Designing an antibody Fv against a SiaC family protein

The target is a SiaC family regulatory phosphoprotein domain-containing protein from a Crocinitomicaceae bacterium, or possibly one domain of it. Its site spans helices and neighbouring loops, and mixes hydrophobic, polar and charged side chains.

Target sequence: MNEFSEPKIEKNETNGVISITGISMMEDAMDFYKPLKDWADDYLKSNNNLVIDFELNYFNSSSAKQFIQLISKLEEDEYEGKVIWKYPNDHIIMYDRGKELEAILDVPFEFVGT

Starting antibody: VH: QVQLQESGPGLVKPSETLSLTCTVSGFSISDYDLHWVRQAPGKGLEWLGVIFYDGRKIYNTPFTSRLTISVDTSKNQFSLKLSSVTAADTAVYYCARTELFGLLHWGQGTLVTVSS VL: EIVLTQSPDFQSVTPKEKVTITCRASQSVYKLLHWYQQKPDQSPKLLIKHAKTLESGIPSRFSGSGSGTDFTLTINSLEAEDAATYYCQQSFFYPTTFGQGTKLEIK

Computed backbone of the complex, before any changes:
């Protein structure tokens, strides 16, 4: 297990898309995700269409709490985007983890097997 | 079936170390975060600490100097040691596991009495 | 540390009545708030996870609602077996914390 893996973060302001790819296993996930959460706050001041696209092979509980905070920013009445949850077809537990987030958060999810 | 069972001495003398073991079945402890919680007689629930499945630990602030949580994966067990106990440490001690979002699944609990 | 304050502390209730228990968090715990039932000499039993999701095997007379700081457990038609102490737990922040408990007794 890679104990200090950080995911790749891409932000596309033109299209309103955040991409989070790889493995999220940082000990201090709050410090890592804070700039992304701040960017999302700024984007959402003028937009309601932010898409968050996850493609993770694994993530720890510290990262999971950051995802809840990030996705919670989308829980607005006029929100017009979605969360895309891409999961490895041979790792059903990642699908299950996405379903747990969907159950907690009141935003549209789209699940994509890869 | 998922089961957690606490074991250890029911009576501990003041100033000694309280030592408990949690034996689990139905899951591998290397896949879950593992907790200790206690409940003094007639009182509410008090969280003591967690060991995460990645090996990191967090202890509740009042216990940081006295508490040790450890894991024995070969026996599918984890343990609690609380040093320098007093009568205030008399409680039912529960082990628990969590899933990723902090939900607790509890053991049966074991009463430990601290008395001369 | 996140304080969870339950209300009421105690309630004497009549079977078949609706019972409402509240849990207020000192700051937002999003939806990571769980409800447990504890009967004497037993471990806590999970009723509701993630504010509103009923645990498998729990009767449908139990329901949960809320997010952020204000949460409610409802027992729609109380049964005698529901006499117990009820606790809320937040799992968003460490240390994870519990409410002080709500004891329900049958009249």
């Amino acid at each position: 297990m890679n104990e200090f893996s950080e995911p790749k973060i891409e932000k596309n302001e033109t299209n309103g898309v955040i991409s989070i790819t790889g493995i999220s296993m940082m000990e201090d996930a709050m410090d890592f995700y804070k700039p992304l959460k701040d960017w999302a706050d700024d984007y959402l001041k003028s937009n309601n269409n932010l898409v968050i696209d996850f493609e993770l092979n694994y993530f720890n509980s510290s990262s999971a709490k950051q995802f809840i905070q990030l996705i919670s920013k989308l829980e607005e009445d006029e929100y017009e985007g979605k969360v895309i949850w891409k999961y490895p077809n041979d790792h059903i537990i990642m699908y299950d983890r996405g379903k747990e987030l969907e159950a907690i958060l009141d935003v549209p999810f789209e699940f994509v097997g890869t | 079936q998922v089961q957690l069972q606490e074991s250890g001495p029911g009576l501990v003398k003041p100033s000694e170390t309280l030592s408990l073991t949690c034996t689990v079945s139905g899951f591998s402890i290397s896949d879950y975060d593992l907790h200790w919680v206690r409940q003094a007689p007639g009182k509410g629930l008090e969280w003591l600490g967690v060991i995460f499945y990645d090996g990191r630990k967090i202890y509740n602030t009042p216990f940081t100097s006295r508490l040790t949580i450890s894991v024995d994966t070969s026996k599918n067990q984890f343990s609690l040691k609380l040093s320098s106990v007093t009568a205030a440490d008399t409680a039912v001690y529960y082990c628990a596991r969590t899933e990723l979002f902090g939900l607790l699944h509890w053991g049966q609990g074991t009463l430990v009495t601290v008395s001369s | 540390e996140i304080v969870l304050t339950q209300s009421p502390d105690f309630q004497s209730v009549t079977p078949k009545e609706k019972v409402t228990i509240t849990c207020r968090a000192s700051q937002s715990v999003y939806k990571l708030l769980h409800w447990y039932q504890q009967k004497p000499d037993q471990s806590p039993k999970l009723l509701i996870k993630h504010a509103k999701t009923l645990e498998s095997g729990i009767p449908s007379r139990f329901s949960g609602s809320g997010s952020g700081t204000d949460f409610t457990l409802t027992i729609n038609s109380l049964e005698a077996e529901d006499a117990a102490t009820y606790y809320c737990q937040q799992s968003f922040f460490y240390p994870t914390t519990f409410g002080q408990g709500t004891k329900l007794e049958i009249k």

Antibody residues are marked HC for the heavy chain or LC for the light chain, and unmarked residues belong to the target. Numbering runs sequentially along each chain. All structures and binding effects here come from computation, and none has been measured.

What happens with LC Y30D+S91K? LC Y30 rests against target Q69, and the backbone of LC S91 hydrogen-bonds to K65.

Prediction: Binding is weaker. The variant cannot be placed reliably, so its contacts are unknown, though a new lysine near K65 could be repelled.

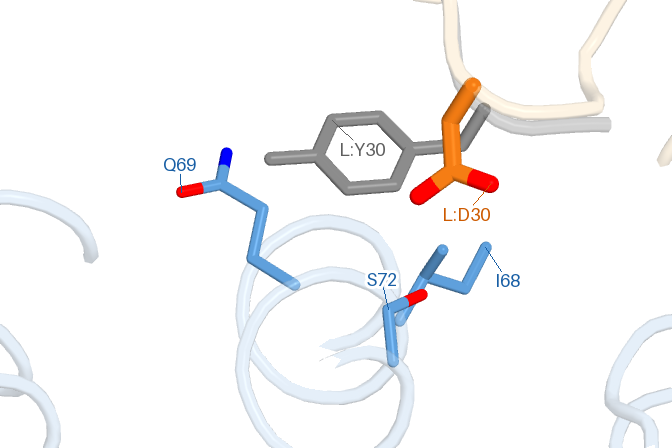
LC Y30D overlaid on the earlier pose near target I68, Q69 and S72, with the old side chain gray, the new one orange and the target blue. These views use one predicted model apiece and draw its polar contacts as dashes; some don't hold up in repeat predictions, and the text doesn't count them.

How about HC Y53F + LC L32A? HC Y53 touches target Y58 and hydrogen-bonds to the backbone of F59, while LC L32 touches I68.

Prediction: The pair is expected to be damaging. No dependable structure emerges, and either the missing hydroxyl or the shortened leucine might be responsible.

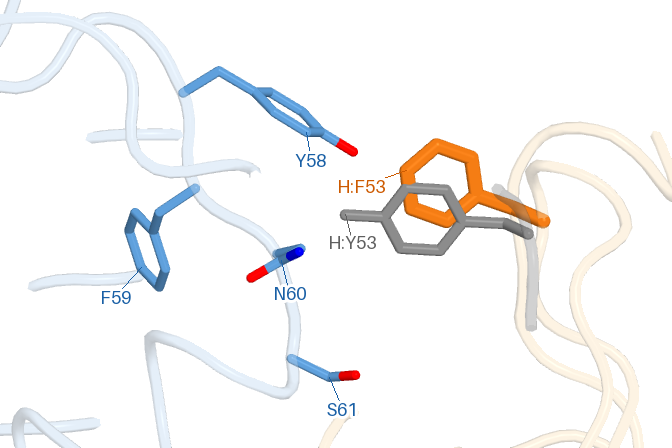
HC Y53F overlaid on the earlier pose, beside target Y58, F59 and N60.

What follows from HC F101V + LC F92E? HC F101 sits among target A64, I68, E100, L101 and I104. LC F92 lies against K65 and Q69, its backbone hydrogen-bonded to K65.

Prediction: Modelled binding weakens. The new geometry is uncertain, but removing both rings plausibly reduces hydrophobic packing.

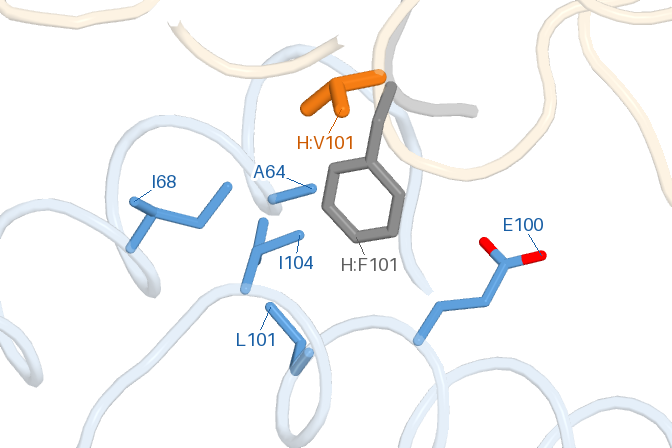
HC F101V with target A64, I68 and I104.

And LC L32F+K52F? LC L32 contacts target I68, and LC K52 forms a salt bridge with D106.

Prediction: Binding is weaker, with no trustworthy pose. Phenylalanine cannot make the salt bridge, and a ring at LC 32 may be too bulky.

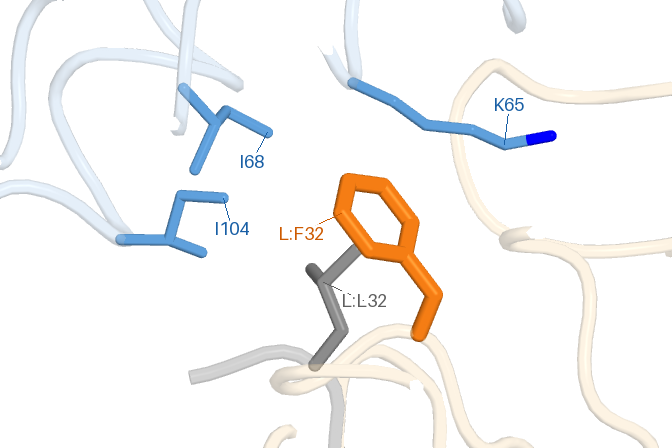
LC L32F with target K65, I68 and I104.

What would HC L100T + LC Y30H+K31W do? HC L100 touches target F59, A64 and R97, and LC Y30 touches Q69. LC K31 pairs with E75 and D106, and both touches I104 and hydrogen-bonds to its backbone.

Prediction: This is expected to be severely damaging. The contacts are unresolved, though losing a positive charge and a hydrophobic leucine could both matter.

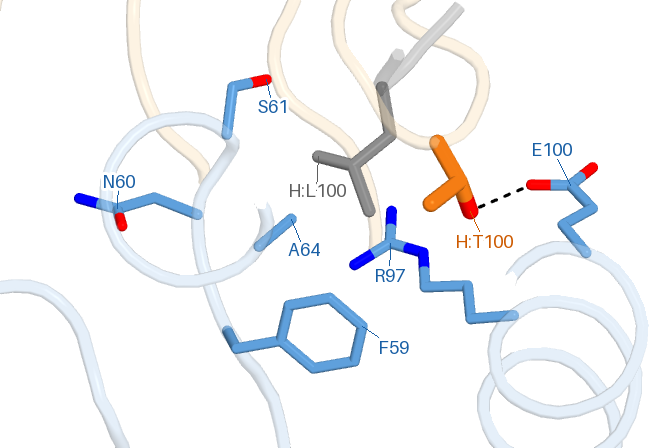
HC L100T with target F59, A64 and R97.

How does HC F101K + LC F92N fare? These rings cover the target's I68 and I104 patch and its K65 and Q69 pair, respectively.

Prediction: Binding is much weaker. No clear pose results, but burying a lysine among hydrophobic residues would probably be costly.

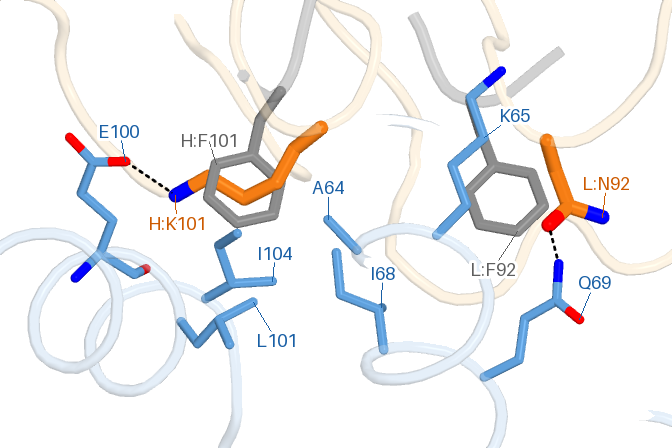
HC F101K + LC F92N with target K65, I68, Q69 and I104.

What of LC H50M+F92Y? LC H50 leans on target I104, and LC F92 on K65 and Q69.

Prediction: Weaker binding is expected. Although tyrosine keeps the ring, the complex is too uncertain to show what either substitution costs.

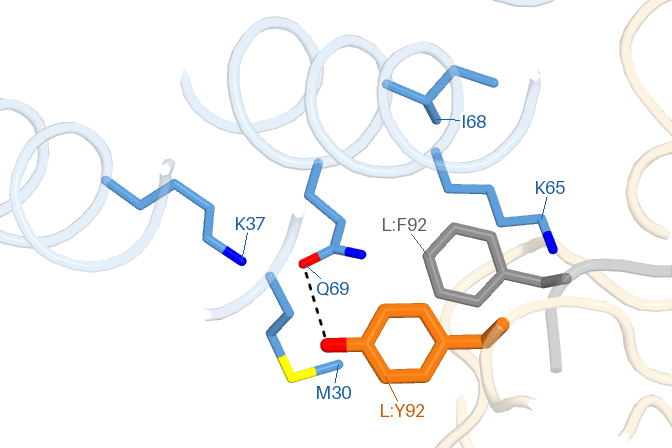
LC F92Y with target K65, I68 and Q69.

Where does HC F101N + LC L32A+Y94E lead? HC F101 and LC L32 both contact target I68, while LC Y94 only grazes K65.

Prediction: The combination is modelled as damaging. Its placement is unreliable, but thinner hydrophobic cover over I68 is a reasonable suspect.

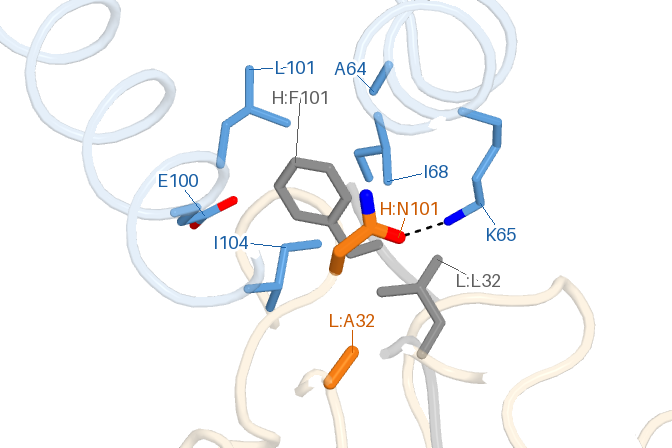
HC F101N + LC L32A with target A64, I68 and I104.

What do we expect from LC K31R+H50M? Both original residues touch target I104, and the lysine also bridges to E75 and D106.

Prediction: Binding is weaker, so the starting antibody remains the best design so far. There are no reliable contacts to explain this. LC H50M has now appeared in two weaker variants, which casts suspicion on it without isolating it.

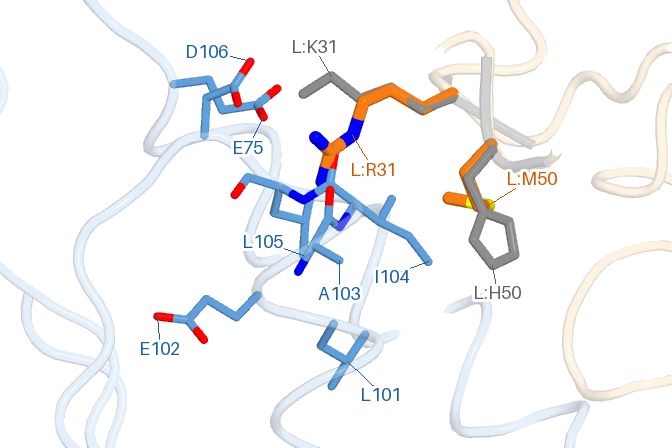
LC K31R+H50M overlaid on the earlier pose, near target E75, I104 and D106.

How about HC F52E+Y53F? HC F52 just brushes target S61, and HC Y53 contacts Y58 and the backbone of F59.

Prediction: Binding is much stronger, and both substitutions are carried forward. HC E52 still only brushes S61, while HC F53 now lies against N60 and R97. HC D54 gains a hydrogen bond to N60, and HC F101 trades L101 for K65. Glutamate may suit the polar surroundings and let the loop resettle. Since HC Y53F also appeared in a weaker variant, its own contribution is unclear.

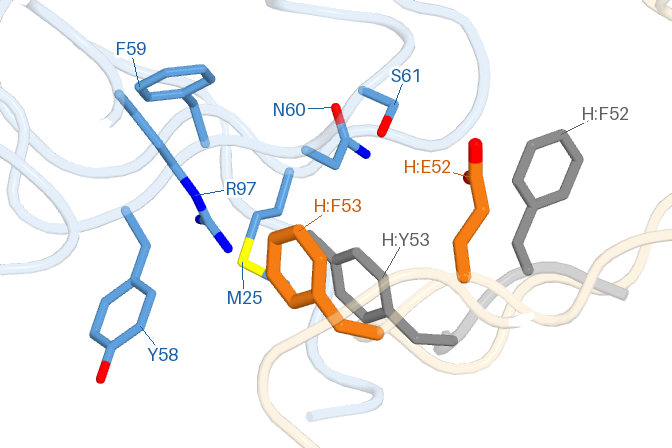
HC F52E+Y53F with target Y58, N60, S61 and R97.

What does HC D33T + LC L32V do? In the best design so far, HC D33 hydrogen-bonds to target S61 and LC L32 touches I68.

Prediction: The pair is expected to be advantageous, and both are kept. HC T33 has no steady contact, but HC E52 takes over the bond to S61. LC V32 meets I104, HC D54 rests on N60, and HC L100 gains contact with F59. Removing a nearby acid may free HC E52 to engage the serine.

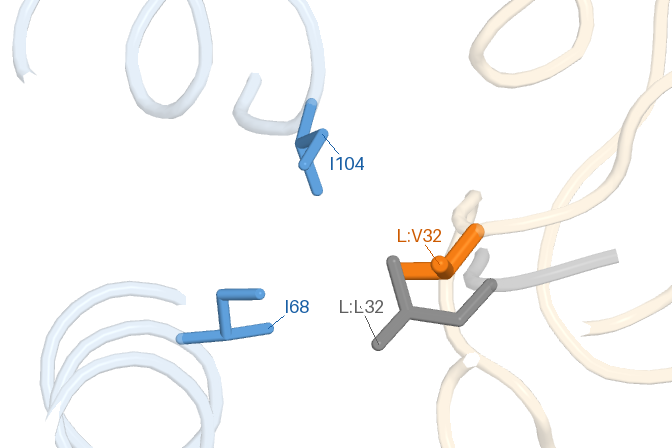
LC L32V with target I68 and I104.

What happens with HC F53W+F101W? HC F53 currently touches target Y58, N60 and R97. HC F101 touches A64, K65, I68 and I104, with a backbone hydrogen bond to E100.

Prediction: Binding is far weaker. HC W53 adds packing and a hydrogen bond at F59, while HC W101 reaches L101 but loses K65 and the bond to E100. HC D31 loses I93, and LC K52 loses D106. The larger rings may push the rest of the interface out of position.

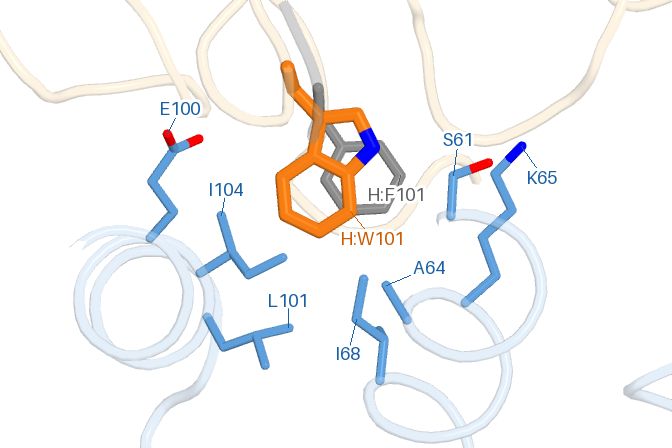
HC F101W with target I68, E100, L101 and I104.

And HC R56E + LC V32M? HC R56 scarcely reaches target S62, while LC V32 sits against I104.

Prediction: The pair is modelled as highly damaging. HC E56 makes no lasting contact. LC M32 touches both I68 and I104, yet LC H50 loses its hydrogen bond and packing with E100. Methionine may crowd its neighbours, though the charge reversal could also contribute.

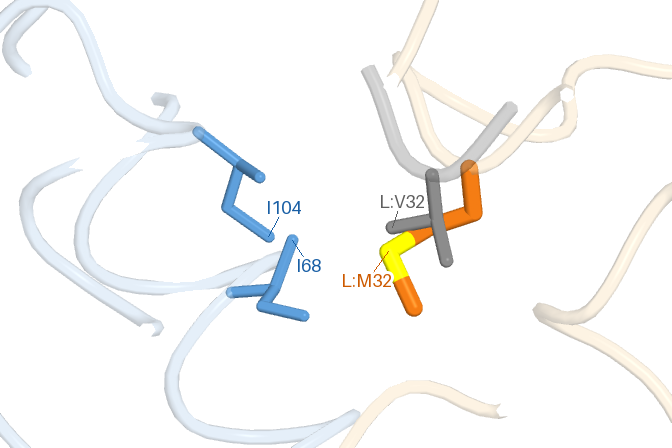
LC V32M with target I68 and I104.

What comes of HC E99D + LC K31R? HC E99 lies near the like charges of target D96 and E100. LC K31 touches I104 and pairs with D106.

Prediction: The substitutions are expected to be tolerated, with binding about unchanged, and neither is adopted. HC D99 remains near E100, so repulsion probably persists. LC R31 pairs with E75, touches I104 and hydrogen-bonds to its backbone, while LC K52 loses its bridge to D106.

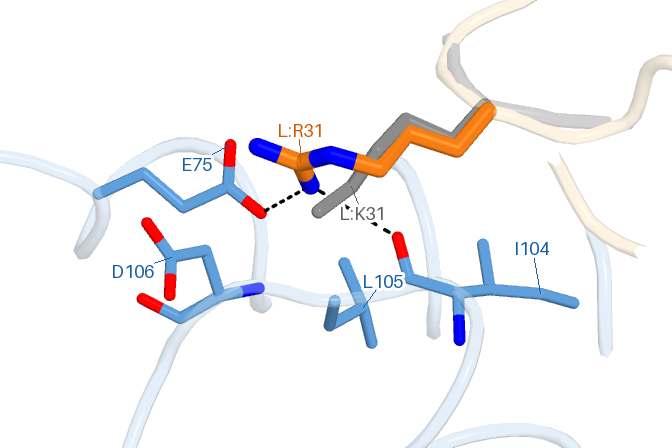
LC K31R with target E75, I104 and D106.

How does HC E99L+L100F + LC K31R fare? HC E99 faces target D96 and E100, and LC K31 meets I104 and D106. HC L100 touches F59, A64, R97, E100 and L101, its backbone bonded to E100.

Prediction: Binding is stronger, and all three are carried forward. HC L99 rests on I93 and D96. HC F100 adds N60 and S61 while giving up L101, and LC R31 keeps the lysine's contacts. HC F101 trades packing on A64 for E100, and HC D54 releases N60. Relief of charge repulsion and broader packing are plausible causes, but their shares cannot be separated.

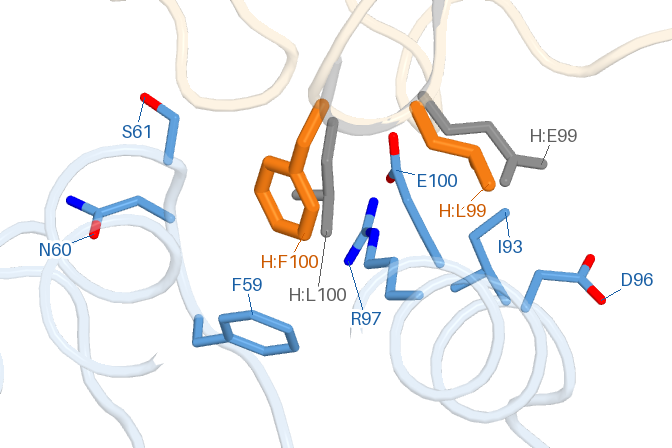
HC E99L+L100F with target N60, S61, I93, D96 and E100.

What about HC L99V + LC Y30W+V32A? HC L99 touches target I93 and D96, LC Y30 spans I68, Q69 and S72, and LC V32 meets I104.

Prediction: Much weaker binding is expected. HC V99 shifts to R97 and E100, LC W30 finds no new partners, and LC A32 hardly reaches I104. Despite some gains nearby, HC F100 loses packing on E100, as does LC H50 on E100 and I104. The shorter side chains may leave gaps.

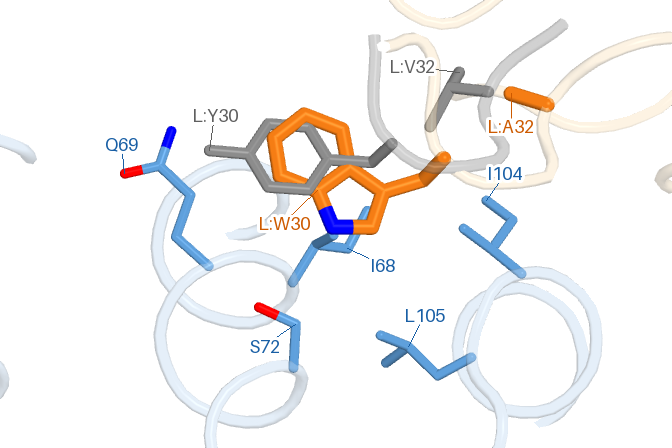
LC Y30W+V32A with target I68, Q69, S72 and I104.

What would HC D54K+F101H + LC R31L do? HC D54 touches target M25, HC F101 contacts K65, I68, E100 and I104, and LC R31 meets I104 and D106.

Prediction: The set is expected to be very damaging, and it yields no credible pose. Leucine cannot form the salt bridge to D106, and histidine may be too polar for the I68 patch.

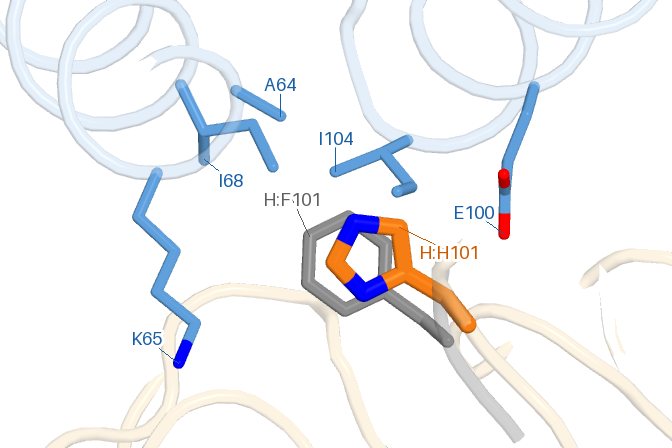
HC F101H overlaid on the earlier pose, near target K65, I68 and I104.

Where does HC F53D+L99I + LC F92E lead? HC F53 touches target N60 and R97, HC L99 touches I93 and D96, and LC F92 covers K65, I68 and Q69.

Prediction: Binding is much weaker. HC D53 hydrogen-bonds to Y58 and pairs with R97, and LC E92 bonds to Q69 but leaves I68. HC I99 moves to E100. HC D54 and LC H50 gain hydrogen bonds, while HC E52 loses its bond to S61. The new polar contacts probably fail to repay the lost packing and the cost of stripping water from charges.

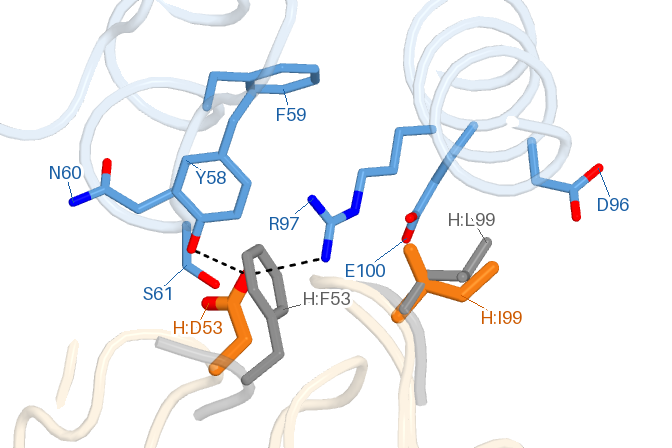
HC F53D+L99I with target Y58, D96, R97 and E100.

The best design overall carries HC D33T+F52E+Y53F+E99L+L100F + LC K31R+L32V. Its interface is modelled with confidence, and its predicted binding is much stronger than that of the starting antibody.

Final sequence: VH: QVQLQESGPGLVKPSETLSLTCTVSGFSISDYTLHWVRQAPGKGLEWLGVIEFDGRKIYNTPFTSRLTISVDTSKNQFSLKLSSVTAADTAVYYCARTLFFGLLHWGQGTLVTVSS VL: EIVLTQSPDFQSVTPKEKVTITCRASQSVYRVLHWYQQKPDQSPKLLIKHAKTLESGIPSRFSGSGSGTDFTLTINSLEAEDAATYYCQQSFFYPTTFGQGTKLEIK

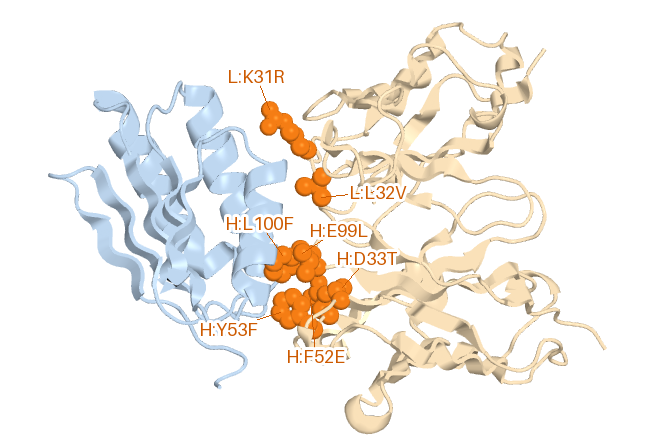
The final complex, with the target pale blue, the antibody pale orange and the substituted side chains as orange spheres.

What, then, does this target want? The predictions favor a hydrophobic third heavy-chain binding loop: leucine at HC 99 against target I93 and D96, phenylalanine at HC 100 between F59, A64 and R97, and phenylalanine at HC 101 over I68 and I104. The backbones of both phenylalanines hydrogen-bond to E100. Beside them, HC F53 covers N60 and R97, while HC E52 accepts a hydrogen bond from S61.

On the light chain, the predictions favor keeping LC Y30 and LC F92 along target I68 and Q69, LC H50 and a compact LC V32 against I104, and a positive charge at LC 31 near D106. They disfavor variants that replace HC F101 or LC F92, or that put alanine, methionine or phenylalanine at LC 32. An acid at HC 99 also looks worth avoiding beside D96 and E100. Because every variant combines substitutions, these preferences for single positions remain inferences.